# Mutating a nanobody against a lytic cellulose monooxygenase

The target was a lytic cellulose monooxygenase (C4-dehydrogenating) from leotiomyceta.

Target sequence: MKVLATLLASVGLVAAHGYVDNATIGGQYYQFYQPYMDPYMGNNKPQRISRSIPGNGPVENVDSIDVQCNAGSVPAPLHAPAAAGSTVTLHWTLWPDSHMGPVITYMARCPDSGCQNWSPGTSAVWFKIKEGGREGTSNNWAATPLMKSPATYQYTIPSCIRPGYYLVRHEIIALHAAWAYPGAQFYPGCHQLQVTGGGSANPSNLVSFPGAYKSTDPGVTYDAYRAQPYTIPGPAVFTC

Starting nanobody, numbered sequentially along the chain: EVQLVESGGGLVQAGGSLRLSCVASGIILSEVLVAWYRQPPGNERDWVATIDRPTTYYADSVKGRFTVSRDNAKNTLYLQMNSLEPEDTATYYCWDNYYQIWGQGTLVTVSS

All structures and effects below came from computational prediction, not measurement.

## R53N, Y57L and Y98F

The first mutant combined R53N, Y57L and Y98F, and predicted binding worsened. In CDR2, N53 lost the arginine's packing against target Y29, while L57 kept target M37 and M41 but no longer reached P46. In CDR3, F98 preserved the ring's packing but, lacking a hydroxyl, lost the hydrogen bond to the target's A151 backbone. The pose also moved, and no single mutation could be blamed. The starting design remained the parent.

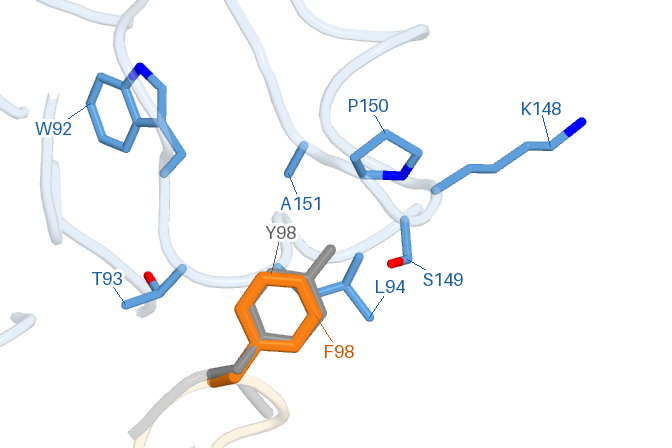
Y98F, with the old side chain gray, the new one orange and target residues, including T93, L94, S149 and A151, blue. Dashes in these pictures mark polar contacts in a single prediction; the description keeps to bonds found in a majority of the models.

## Y99H

Y99H on the binder left predicted binding about level with the parent. The smaller ring only grazed target L94, where tyrosine had packed. As the nanobody shifted, its N97 and Q100 gained hydrogen bonds to target Y19, while contacts with target P46 and H17 disappeared. These changes may have cancelled out, and the mutant was not kept.

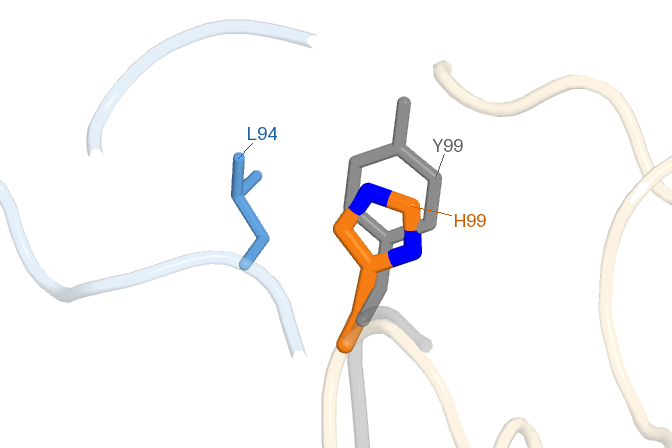
Y99H beside target L94.

## Y98R

After Y98R, the binder showed a loss in predicted affinity. Arginine retained the backbone-to-backbone hydrogen bond with target L94 but gave up the packing on target T93, L94, S149 and A151, along with the bond to A151. A new bond from binder Y99 to target S149 apparently did not compensate, suggesting that this patch suited a ring better than a flexible, charged chain.

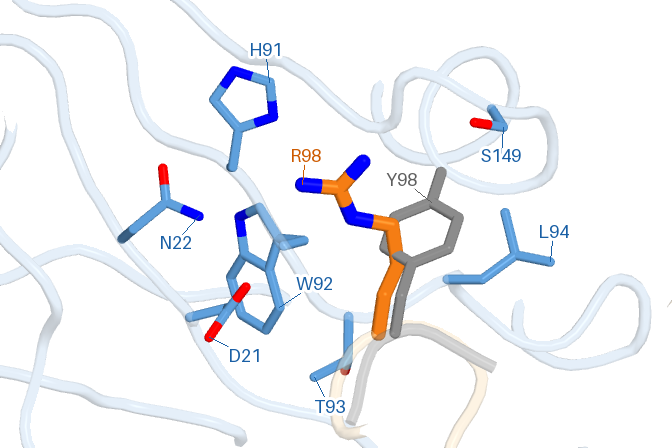
Y98R with target H91, W92, T93, L94 and S149.

## V32I, Y98H and Y99H

For V32I, Y98H and Y99H together, the predicted direction of binding was upward. H98 still packed against target T93 and L94 and kept the backbone bond, while trading the A151 contacts for hydrogen bonds to target S149 and the W92 backbone. Histidine offers a flat face with polar nitrogens, which plausibly suited these neighbours.

H99 rested against target L94, and CDR1 position 32 made no lasting contact before or after. Binder N97 and Q100 gained bonds to target Y19, though the bond to target H17 was lost. Y99H alone had been neutral, but Y98H was not isolated from the other mutations. The triple mutant became the parent.

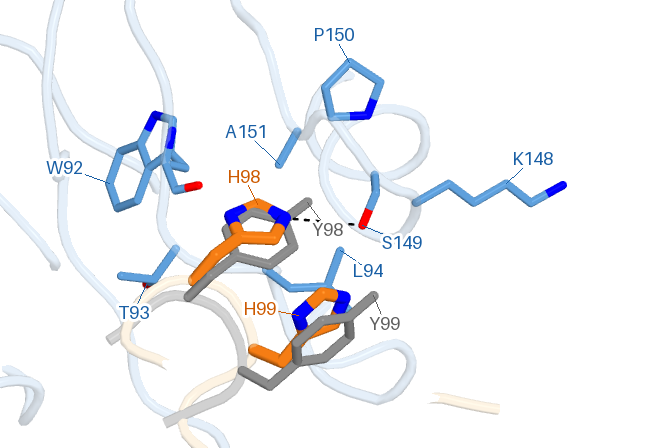
Y98H and Y99H with target W92, T93, L94, S149 and A151.

## R53K, Y57G and N97S

When R53K, Y57G and N97S were applied, predicted binding fell steeply, and no reliable pose emerged. In the parent, R53 lay against target Y29, Y57 covered target M37, M41 and P46, and N97 hydrogen bonded to target Y19, D21 and Q34. Removing the ring and shortening the polar side chain may have weakened both CDR2 and CDR3.

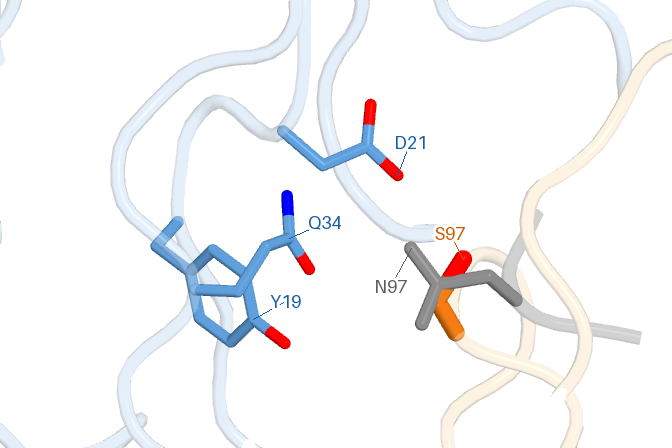
N97S with target Y19, D21 and Q34.

## Y57W

Next came Y57W, and predicted binding improved. Tryptophan kept the packing on target M37, M41 and P46 and extended it to target Q31, which binder L33 now also contacted. Methionine and proline pack well against aromatic faces, so the broader ring probably covered this patch more fully. This mutant became the parent.

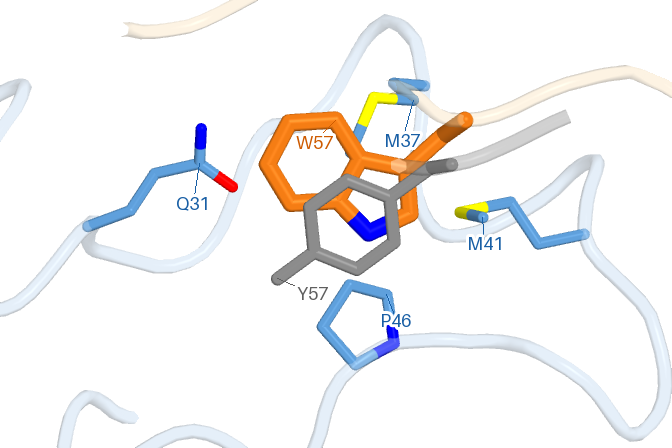
Y57W with target Q31, M37, M41 and P46.

## R53Y, W57D and I101L

R53Y, W57D and I101L sent predicted binding far below the parent's, leaving the binder's placement uncertain. Aspartate put a short, charged group where tryptophan had covered the target's methionines, a plausible cost. However, the arginine against target Y29 was replaced too, as was I101, which had only brushed target G12, L13 and V14.

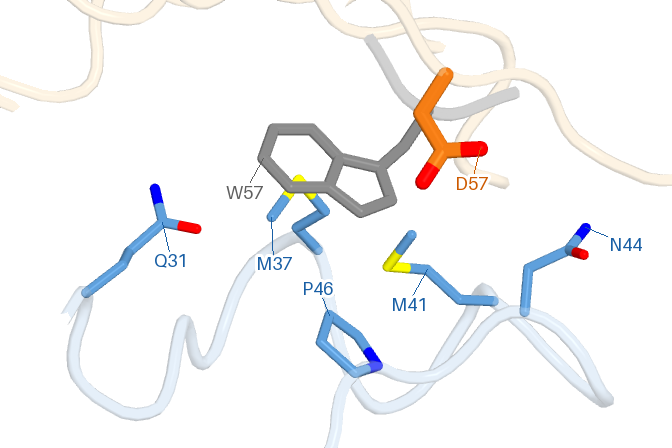
W57D with target Q31, M37, M41, N44 and P46.

## T50I, D52Q and H98S

After T50I, D52Q and H98S, the binder showed a large loss in computed affinity and had no dependable pose. T50 had packed against target M37, D52 had hydrogen bonded to target Y29 and Q31, and H98 had lain on target T93 and L94. Crowding in CDR2, loss of the aspartate's bonds or removal of the CDR3 ring could each have contributed.

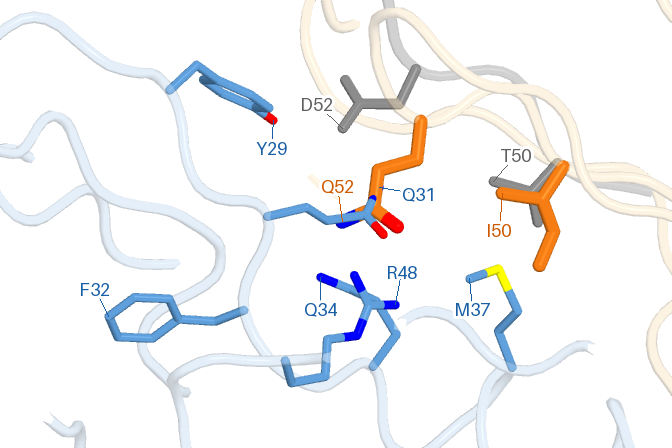
D52Q and T50I, laid onto the parent's pose, with target Y29, Q31, Q34 and M37.

## H98S

For H98S alone, the predicted direction was downward. Serine kept the backbone bond to target L94 but lost the packing on target T93 and L94 and the bonds to W92 and S149. The pose moved, and binder H99 picked up target S149. As with arginine, the backbone bond seemed insufficient without a ring to fill the site.

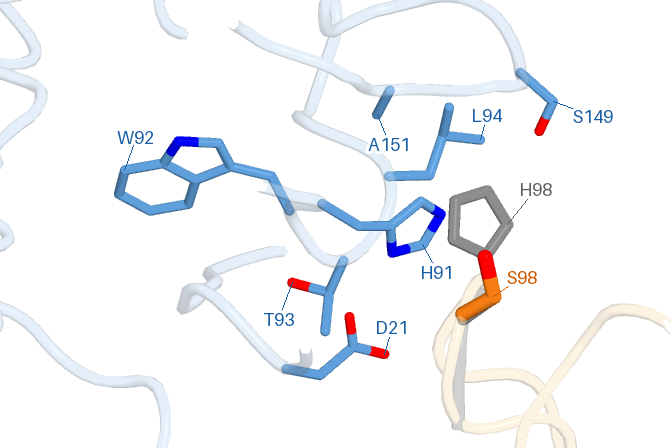
H98S with target W92, T93, L94 and S149.

## N97V, H99K and I101L

With N97V, H99K and I101L applied, expected binding dropped sharply, and the complex could not be modelled with confidence. Valine's side chain could not supply the hydrogen bonds N97 had made to target Y19, D21 and Q34. That was a likely cost, though inseparable from replacing the H99 ring beside target L94 or the peripheral I101.

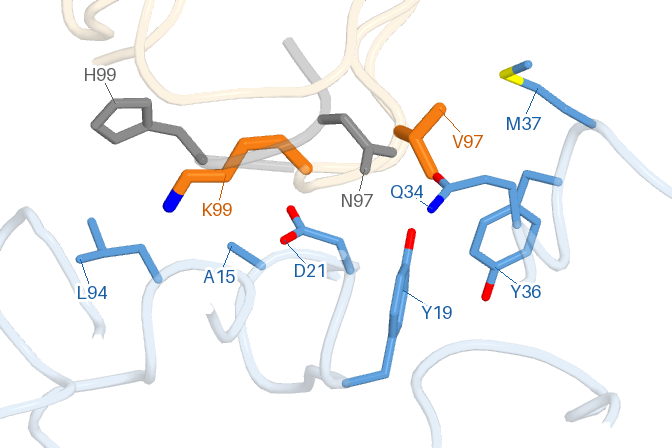
N97V and H99K with target Y19, D21, Q34 and L94.

## W57D, N97H and H98E

This mutant carried W57D, N97H and H98E, and predicted binding worsened greatly. There was no trustworthy pose to inspect. Acids replaced the rings that had packed on the target's methionine patch and L94 loop, and burying such charges is usually costly. Histidine may also have fitted poorly among target Y19, D21 and Q34.

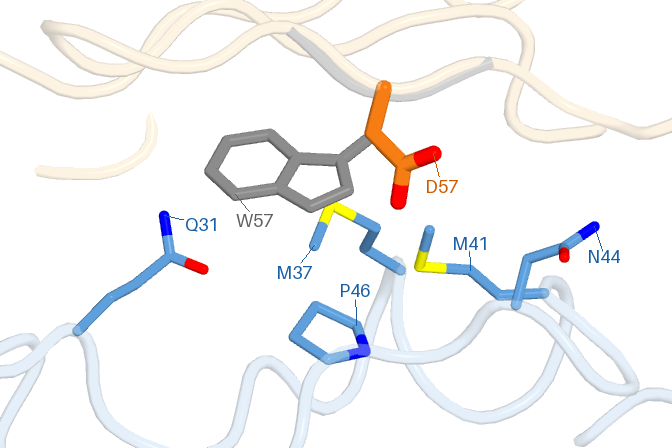
W57D, laid onto the parent's pose, with target Q31, M37, M41 and P46.

## R53Q

R53Q put predicted binding far below the parent's. Glutamine made no persistent contact where arginine had packed against target Y29. Binder D52 also stopped packing on that tyrosine, and binder L33 came away from target Q31 and Q34, although I101 gained packing on target V14. Arginine's flat, charged tip can lie against an aromatic ring, which may have steadied the neighbouring contacts.

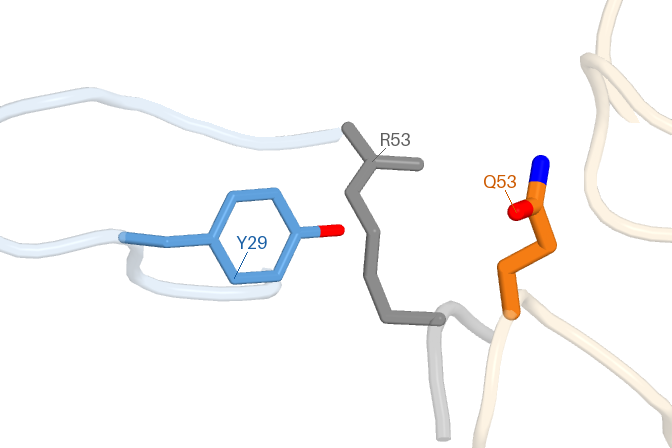
R53Q beside target Y29.

## P54A, W57Y and N97Q

After P54A, W57Y and N97Q, the binder showed a gain in predicted affinity. Q97 kept the hydrogen bonds to target Y19, D21 and Q34 and, with its extra methylene, also packed against Y19 and D21. Y57 held the same packing partners as tryptophan and added a hydrogen bond to target Q31. Position 54 had no stable contact either way, so any effect was presumably through loop shape.

Elsewhere, binder W95 gained packing on target Y36, and binder Q100 exchanged its bond to target Y19 for bonds to H17 and T93. Binder H98 lost its bond to target W92, and L33 loosened from target Q31. Credit could not be divided, and all three mutations passed into the new parent.

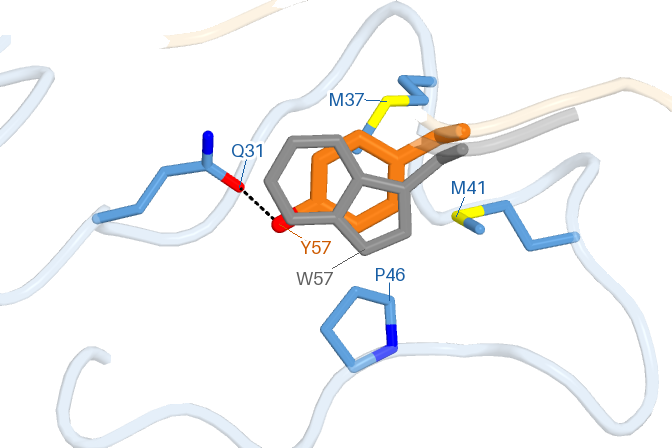
W57Y with target Q31, M37, M41 and P46.

## L33F, Q97N and H98R

For L33F, Q97N and H98R, predicted binding pointed steeply downward. F33 packed against target Q31, Q34 and M37, but binder Y57 lost its hold on Q31. N97 kept the hydrogen bonds without glutamine's packing. R98 retained only the backbone bond to target L94, losing histidine's contacts with target H91 and S149. The added CDR1 packing apparently could not offset these losses.

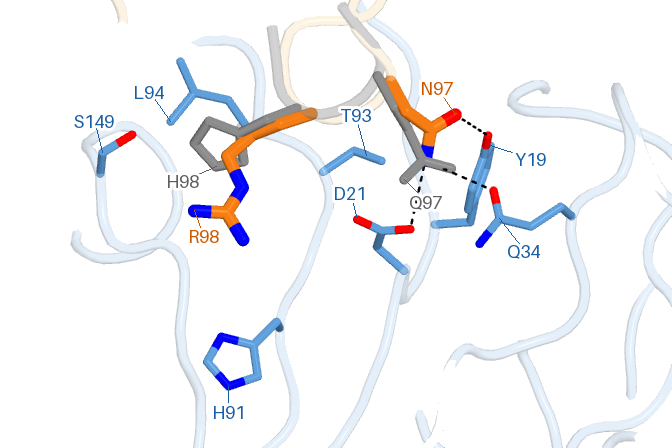
H98R and Q97N with target Y19, D21, Q34, H91, L94 and S149.

## Y57E

When Y57E was applied, predicted binding went down sharply. Glutamate packed only against target M41, giving up Q31, M37 and P46. Although binder H98 gained contacts with target W92 and T93, this single mutation supported the inference that the largely nonpolar patch favored a ring over an acid.

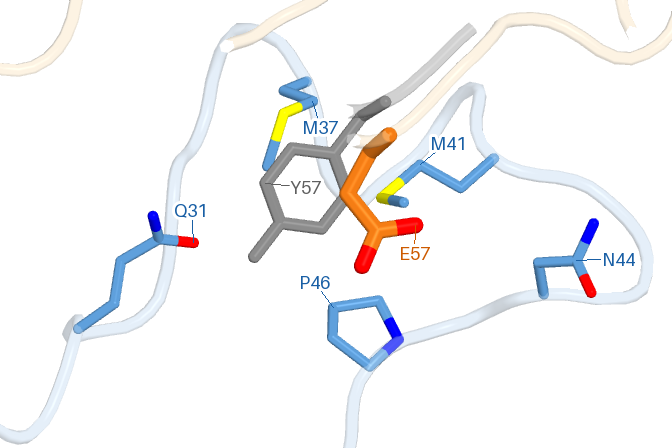
Y57E with target Q31, M37, M41 and P46.

## R53G

The mutation here was R53G, and modelled binding became much worse, with no credible pose. Glycine removed the side chain that had lain against target Y29 and may also have loosened CDR2. Together with R53Q, this suggested that the arginine mattered more than its modest footprint implied.

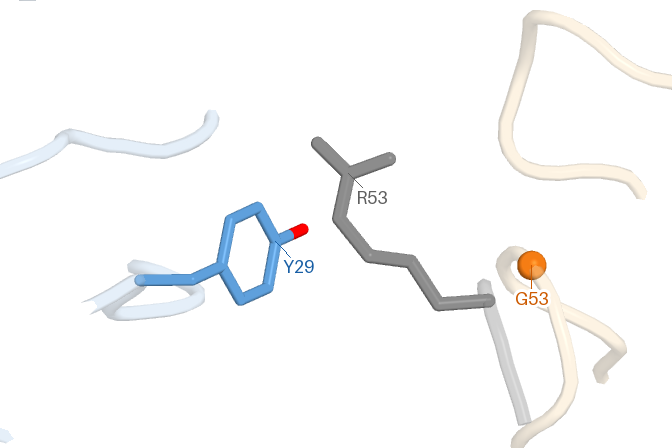
R53G beside target Y29.

## Q100E

Q100E left predicted binding far weaker than the parent's and the pose unresolved. Q100 had hydrogen bonded to target N56, T93 and the H17 backbone. Glutamate has nearly the same shape but is charged and lacks the amide's hydrogen bond donor, either of which could have disrupted this site.

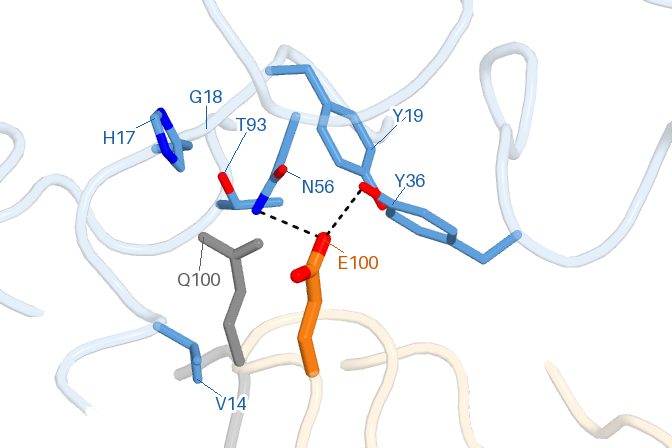
Q100E with target H17, Y19, N56 and T93.

## The best design and what the target favored

The best design was the parent formed by P54A, W57Y and N97Q. Relative to the start it carried V32I, P54A, N97Q, Y98H and Y99H, with position 57 back at tyrosine. It was predicted to bind far better than the start, through a confidently modelled interface.

Final sequence: EVQLVESGGGLVQAGGSLRLSCVASGIILSEILVAWYRQPPGNERDWVATIDRATTYYADSVKGRFTVSRDNAKNTLYLQMNSLEPEDTATYYCWDQHHQIWGQGTLVTVSS

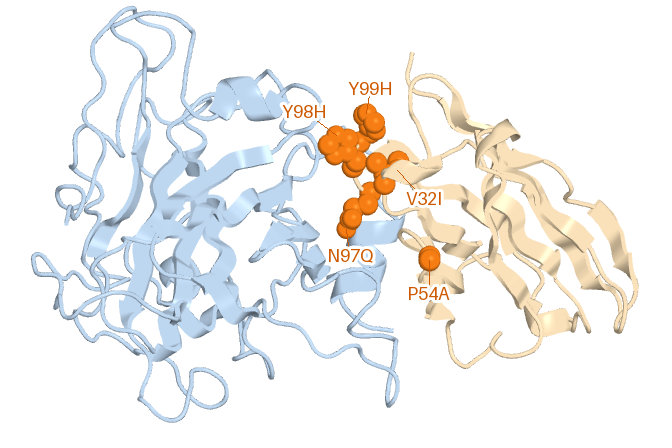
The whole final complex, with the target pale blue, the binder pale orange and side chains that differ from the start as orange spheres.

In CDR2, the predictions favored arginine at 53 against target Y29 and an aromatic ring at 57 over target Q31, M37, M41 and P46. Tryptophan beat tyrosine as a single mutation, though the best design used tyrosine.

In CDR3, they favored an amide at 97 for target Y19, D21 and Q34, a polar ring at 98 beside target L94 and S149, and neutral glutamine at 100. Q97 and H98 each arrived with other mutations, so their individual advantages over the starting residues remained inferences. Binder Y37, W47, T50, D52 and W95 supplied further contacts along the target's Y29 to M41 stretch, but none was tested alone.

The predictions argued against acids at 57 or 100, shorter side chains at 53, and arginine or serine at 98. Every mutant lacking an amide at 97 also fared badly, though always alongside other mutations.